Designing a minibinder against a Limnospira indica metal-binding transporter protein

The target is the Zn/Mn-family solute-binding protein of a metal ABC transporter from Limnospira indica, or possibly one domain of it.

Target sequence: MWLDPKRAIQQVENIRDGLIATDPEGAEKYTANAAAFIEKLRELDAEITQKLAPFAGQTFVVFHDFAPYFAERYNLISQSFVGIPEQNPSPQDVQRVMNTVAESGLQTILTEPQVDQDMFSTIARDMGIRVGVFNPMETGGPEAIEPEYYLRVMRQNAQNVLDALGGQTQSWLPLSTPKSVAVIPQPVGLRF

Starting binder: ETVRVRNVRELRRWLAERSAENPALAGLVFAVYTIDGEDADREVPFIARLDDEGDPPALFISRR

Computed backbone of the complex, before any changes:
Amino acid sequence: MWLDPKRAIQQVENIRDGLIATDPEGAEKYTANAAAFIEKLRELDAEITQKLAPFAGQTFVVFHDFAPYFAERYNLISQSFVGIPEQNPSPQDVQRVMNTVAESGLQTILTEPQVDQDMFSTIARDMGIRVGVFNPMETGGPEAIEPEYYLRVMRQNAQNVLDALGGQTQSWLPLSTPKSVAVIPQPVGLRF
Amino acid sequence: ETVRVRNVRELRRWLAERSAENPALAGLVFAVYTIDGEDADREVPFIARLDDEGDPPALFISRR
Repeated sequence: MWLDPKRAIQQVENIRDGLIATDPEGAEKYTANAAAFIEKLRELDAEITQKLAPFAGQTFVVFHDFAPYFAERYNLISQSFVGIPEQNPSPQDVQRVMNTVAESGLQTILTEPQVDQDMFSTIARDMGIRVGVFNPMETGGPEAIEPEYYLRVMRQNAQNVLDALGGQTQSWLPLSTPKSVAVIPQPVGLRF
Repeated sequence: ETVRVRNVRELRRWLAERSAENPALAGLVFAVYTIDGEDADREVPFIARLDDEGDPPALFISRR
């Protein structure tokens, strides 16, 4: 649902403004809490933008059609095999998935955490393609109310999409000169 | 769907109950909890309207 951090920011701003309008005595709290979370959402958005920019225009495949907002935000194309709320693909859906992969040249499909992966593992083996996970965060629970959970899942989703689209981004550059010092950002005044 | 609540705590409870039946609402529950924080709820009646048929779902908060 909140698979586009920019849309998430809009919802935070709307709720902030609504709460301030109805409860002006809480305005300082609502403003501060919203600002802190919006900053985290902006950092997340910038991180995902940087990771996925090299793959602009490429296609990834998901199980349900949750991903269009994520794909649109990061200049990707998403395809899905079933629409919401369909839970189980039919044999015809499976055949259509296999035909779609063959016709499009797609190398990876992304399932959801709770979908039975035996079928998709078999498809992947038979077609020489990969199966990864895209968690649309459609399961509510106590952990879903913490900012760190959303940010962690979104970072993992971005990494899984990155892995699906091209895989390796770091295997090509052995350094041929002596590496004297890598400039590594360090926390000011603190080392482990 | 519309609800009249006396404070943000009642809004959070109402949203949490609905998100158990509709997982698409998890983001809105999360936003309200984050913006309200851990503070005590002031008695400030308001109306919340949930559009749970939209994509994405939306929450509108108003005095009436």

All structures and binding changes here were computed by structure prediction, not measured.

1. G27L with F30E improved the modelled interface and became the working design. Binder G27 had only grazed target W2, whereas leucine nestled among W2, A8, F37 and Y150. On the same binder helix, E30 kept the phenylalanine's contacts with target F37 and Y150 and added hydrogen bonds to the backbone of E148, Y149 and Y150. Either mutation could have contributed.

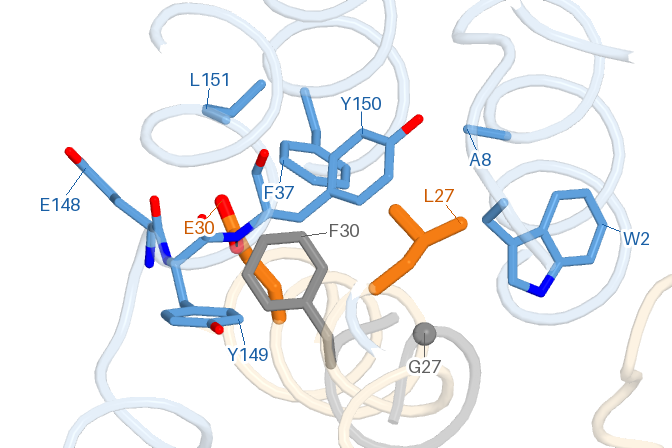
G27L and F30E near target W2, A8, F37 and E148–Y150, with old side chains gray, new ones orange and target residues blue. The close-ups each come from a single predicted structure, whose polar contacts are dashed; the text goes by what most predictions agree on, which may be fewer bonds.

2. E30Y was expected to hurt and was dropped. Tyrosine still lay against target F37, E148 and Y150 and reached P147, but the backbone hydrogen bonds disappeared. This site probably suits a carboxylate, which can accept bonds from backbone NH groups, better than a ring.

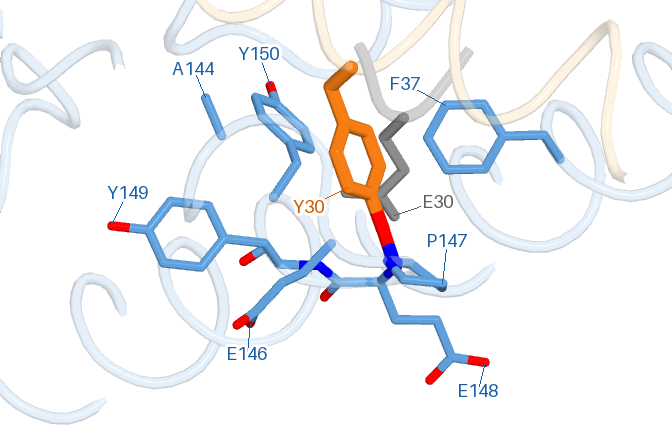
E30Y beside target F37 and P147–Y150.

3. With A16I, L27A and A58L, the modelled interface deteriorated. Alanine at binder position 27 kept only target W2, giving up A8, F37 and Y150, while I16 and L58 gained no firm contacts. The emptied hydrophobic pocket was the likeliest cause, though it was not tested alone.

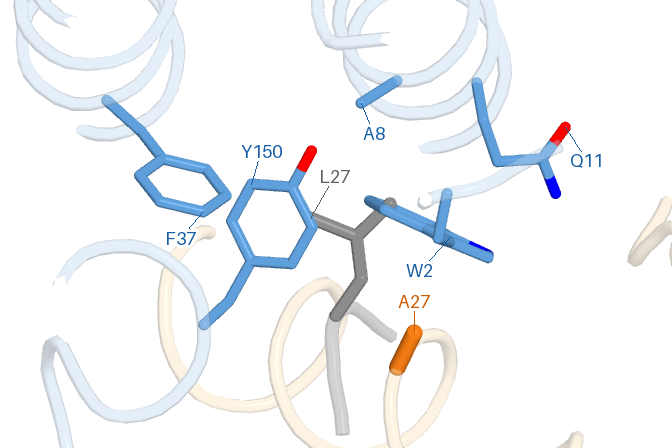
L27A among target W2, A8, Q11, F37 and Y150.

4. P23I was also expected to hurt. Binder P23 had rested along target M137–G140 and A144. Isoleucine kept T139 and A144, but the binder shifted, and the backbone hydrogen bond to M137 moved from binder A24 to I23. Proline's compact, rigid ring may seat the helix better against this loop.

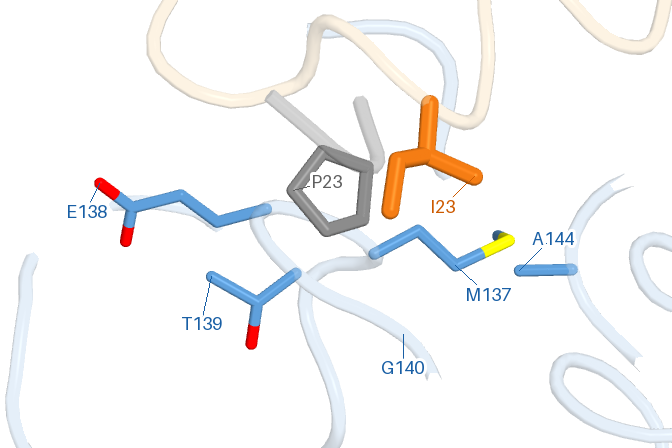
P23I against target M137–G140 and A144.

5. D36S, A58I and L59S left the modelled interface about the same and were not kept. S36 gave up a salt bridge and hydrogen bond to target K29. On the binder strand, S59 lost target I15, but I58 picked it up and bonded to N14, perhaps compensating.

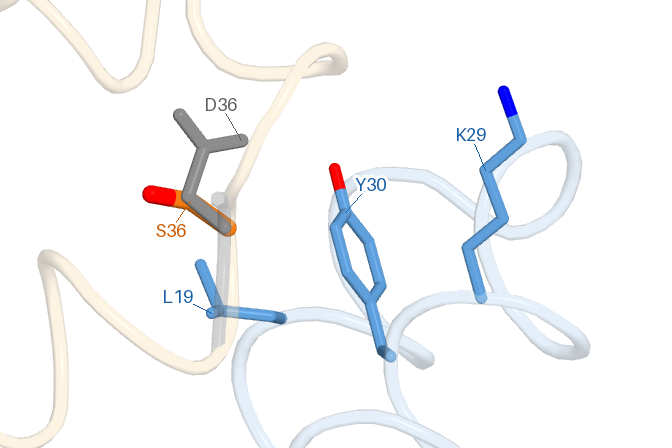
D36S near target L19, K29 and Y30.

6. A26L with P57Y made the modelled interface deteriorate sharply, and the binder could not be placed reliably. Binder A26 had touched target Y149, and loop residue P57 had made a backbone hydrogen bond to Q11. Either larger side chain might have caused crowding.

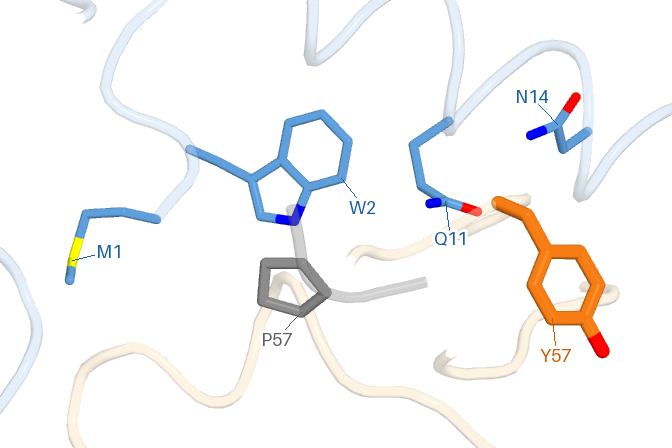
P57Y, laid onto the earlier design's pose, near target M1, W2, Q11 and N14.

7. V32N with V44L was expected to hurt badly. Binder N32 still met target I15, and L44 added T22 to its D23 contact, so the contacts did little to explain the size of the drop. Placing a polar amide against hydrophobic I15 may have been costly.

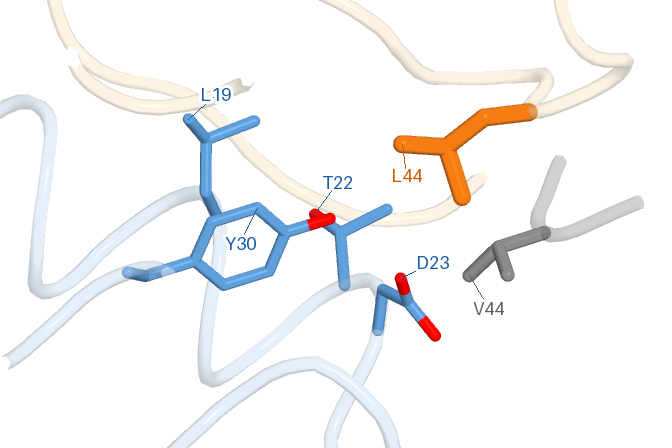
V44L near target L19, T22, D23 and Y30.

8. Under L59E, the modelled interface deteriorated. Leucine had covered target I15, while glutamate found no lasting partner. Since serine had been tolerated here alongside I58, the cause may have been the new charge, or losing I15 with no neighbor to take over.

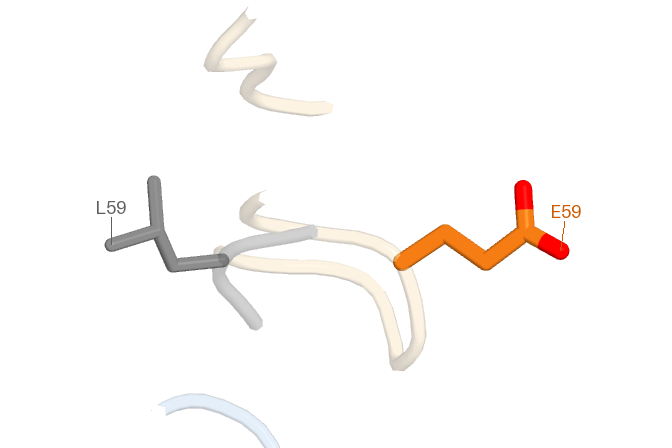
L59E, with the old binder laid onto the new pose and no target residue close enough to draw.

9. L27R, A31G and F46Y together were expected to hurt severely, and gave no dependable binding arrangement. The original residues had contacted the target's W2 pocket, F37 and T22, respectively. A charge in that greasy pocket and a helix-loosening glycine were both plausible culprits.

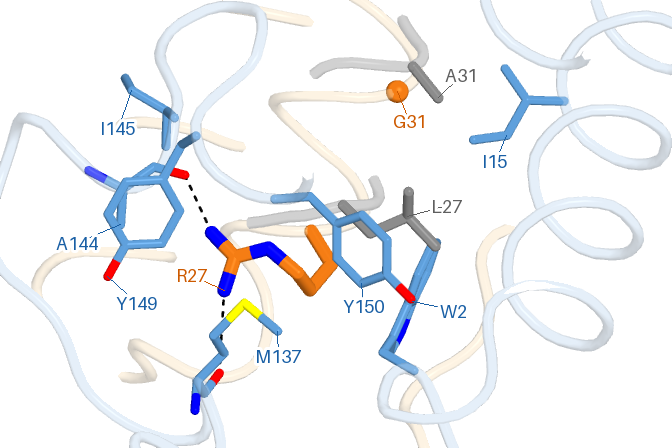
L27R and A31G with target W2, I15, M137, A144, I145, Y149 and Y150.

10. A26T with E30R brought a steep deterioration, again leaving the modelled binder's position uncertain. Arginine cannot accept the backbone hydrogen bonds that E30 probably accepted, and branched threonine may fit poorly where binder A26 met target Y149. Their effects could not be separated.

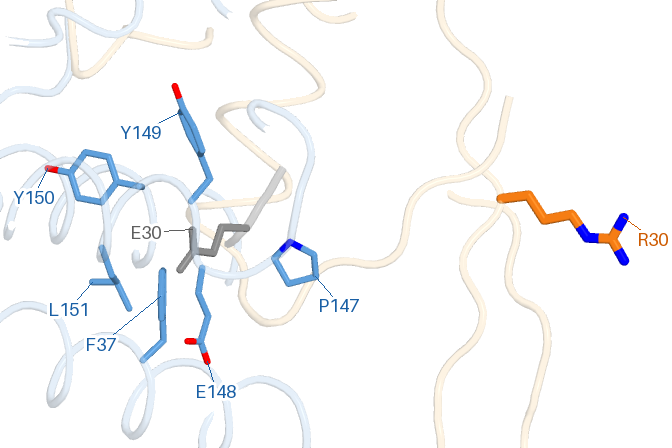
E30R, laid onto the earlier design's pose, near target F37 and P147–L151.

11. L28P, E30G and A31Y were expected to hurt. Binder Y31 extended alanine's F37 contact to target Q11, V12 and I15, but G30 lost the backbone hydrogen bonds and P28 left Q11. Proline and glycine within the helix may also have destabilized it.

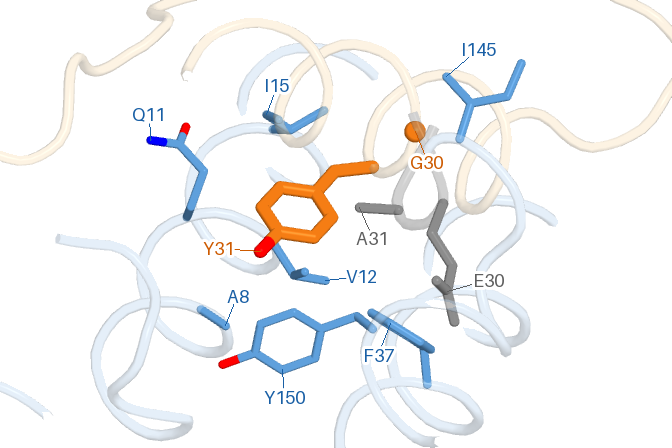
A31Y and E30G near target A8, Q11, V12, I15, F37, I145 and Y150.

12. With S19A, D36S and S62D, the modelled interface improved, giving a new working design. All three touched the target only lightly, and S36 again surrendered the K29 salt bridge. Elsewhere, binder A26 gained target A144, D39 gained Y30 and R42 moved away from like-charged K29, while E30 lost its bonds to Y149 and Y150. The contacts offered no clear explanation.

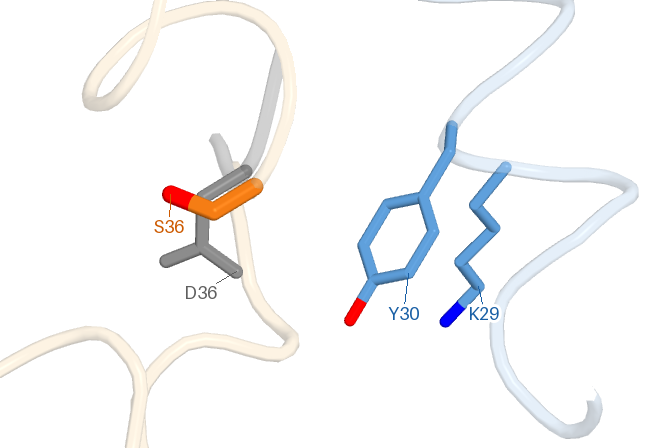
D36S beside target K29 and Y30.

13. A19S, L27G and S36D, all reversions to the starting sequence, were expected to hurt. Binder D36 recovered its salt bridge with target K29 and E30 regained its lost bonds, but G27 merely brushed W2 and Y150. This again suggested the value of filling that pocket, although positions 19 and 36 may have contributed.

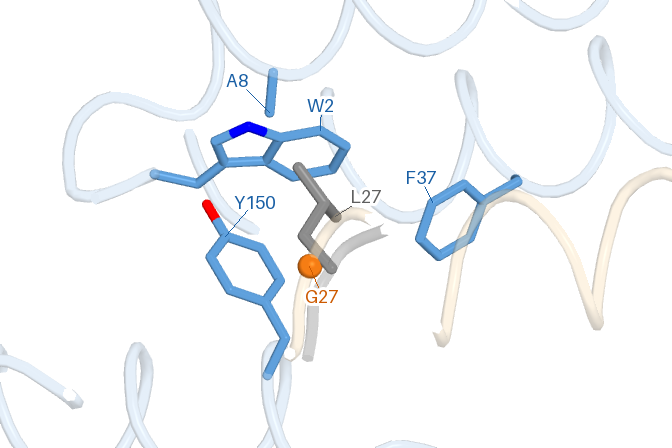
L27G among target W2, A8, F37 and Y150.

14. V8A made no real difference to the modelled interface and was set aside. Valine, on the binder's first helix, had only skimmed target L19, so alanine had little to lose.

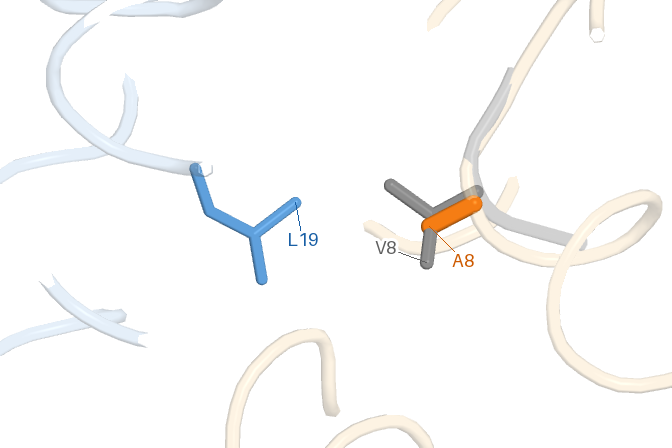
V8A near target L19.

15. D55L was expected neither to help nor to hurt, and the working design stayed. This binder loop residue traded a hydrogen bond to the target's M1 backbone for hydrophobic contact with W2, apparently an even exchange.

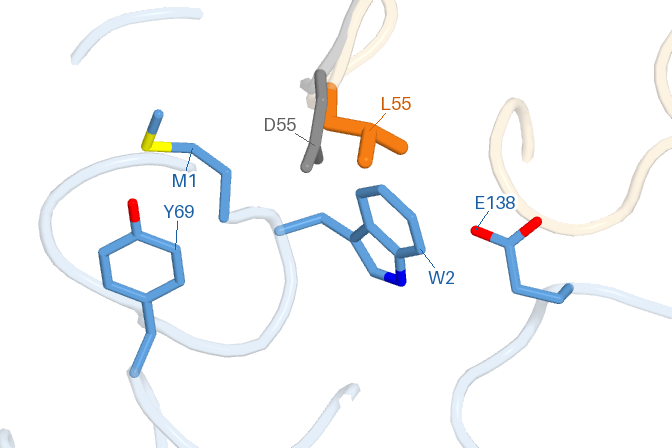
D55L near target M1, W2, Y69 and E138.

16. After I35L and D39P, the modelled interface held level, and neither was kept. Binder L35 retained target V12, I15, R16 and A34, exchanging L19 and Y30 for F37. P39 swapped contact with Y30 for a backbone hydrogen bond to K29. Either branched hydrophobe seemed to suit position 35.

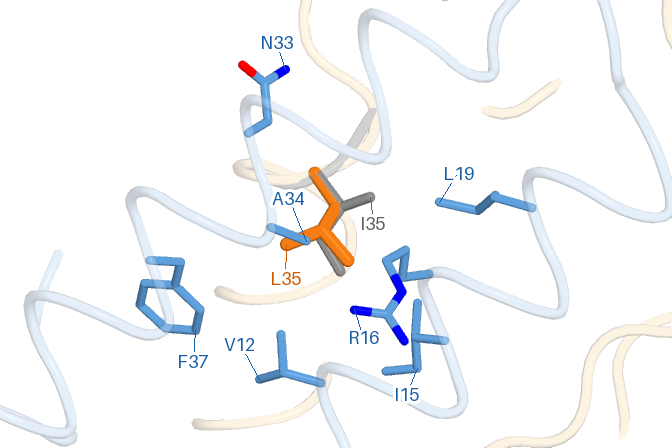
I35L among target V12, I15, R16, L19, N33, A34 and F37.

17. L28D was expected to help and entered the working design. Leucine had leaned on target W2 and Q11, whereas aspartate hydrogen-bonded to Q11 and touched I15. Binder L27 also gained Q11. A short polar side chain appeared to suit this glutamine at the pocket's edge.

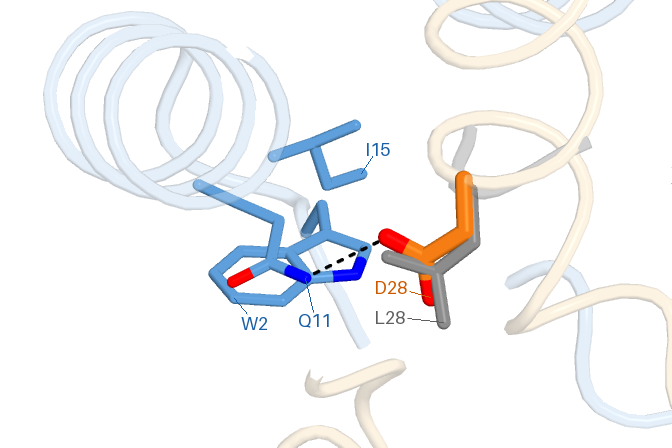
L28D beside target W2, Q11 and I15.

18. With D28K and D39N, the modelled interface deteriorated, and both were discarded. Binder K28 still bonded to target Q11 and touched I15, but L27 lost W2 and L59 lost its backbone bond to Q11. N39 also removed a salt bridge that D39 had formed with target K29. Either mutation could have been responsible.

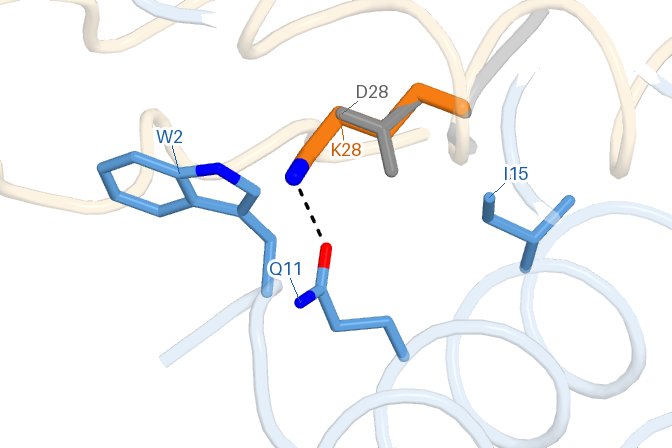
D28K beside target W2, Q11 and I15.

The best design was variant 17, carrying S19A, G27L, L28D, F30E, D36S and S62D. Its modelled interface was far better than the starting one and was predicted with confidence.

Final binder: ETVRVRNVRELRRWLAERAAENPALALDVEAVYTISGEDADREVPFIARLDDEGDPPALFIDRR

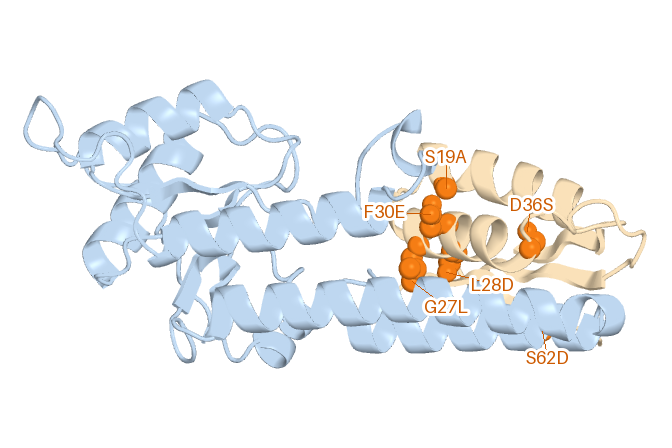
The whole final complex, with the target pale blue, the binder pale orange and side chains differing from the start as orange spheres.

For this target, the predictions favored an interface built around the binder's second helix. They preferred proline at 23 against the target's M137–G140 loop, leucine at 27 among W2, A8, F37 and Y150, aspartate at 28 for Q11, and glutamate at 30 for the backbone around E148. A branched hydrophobe at 35 and leucine at 59 covered the surface around target I15. Binder positions 8 and 55 tolerated change, and the salt bridge from position 36 was dispensable.

The predictions argued against isoleucine at 23, tyrosine at 30 and glutamate at 59, each tested alone. Evidence from combined mutations also cautioned, less firmly, against shrinking or charging position 27, enlarging A26, making V32 polar, reversing the charge at 28 or 30, and putting glycine or proline in the middle of that helix.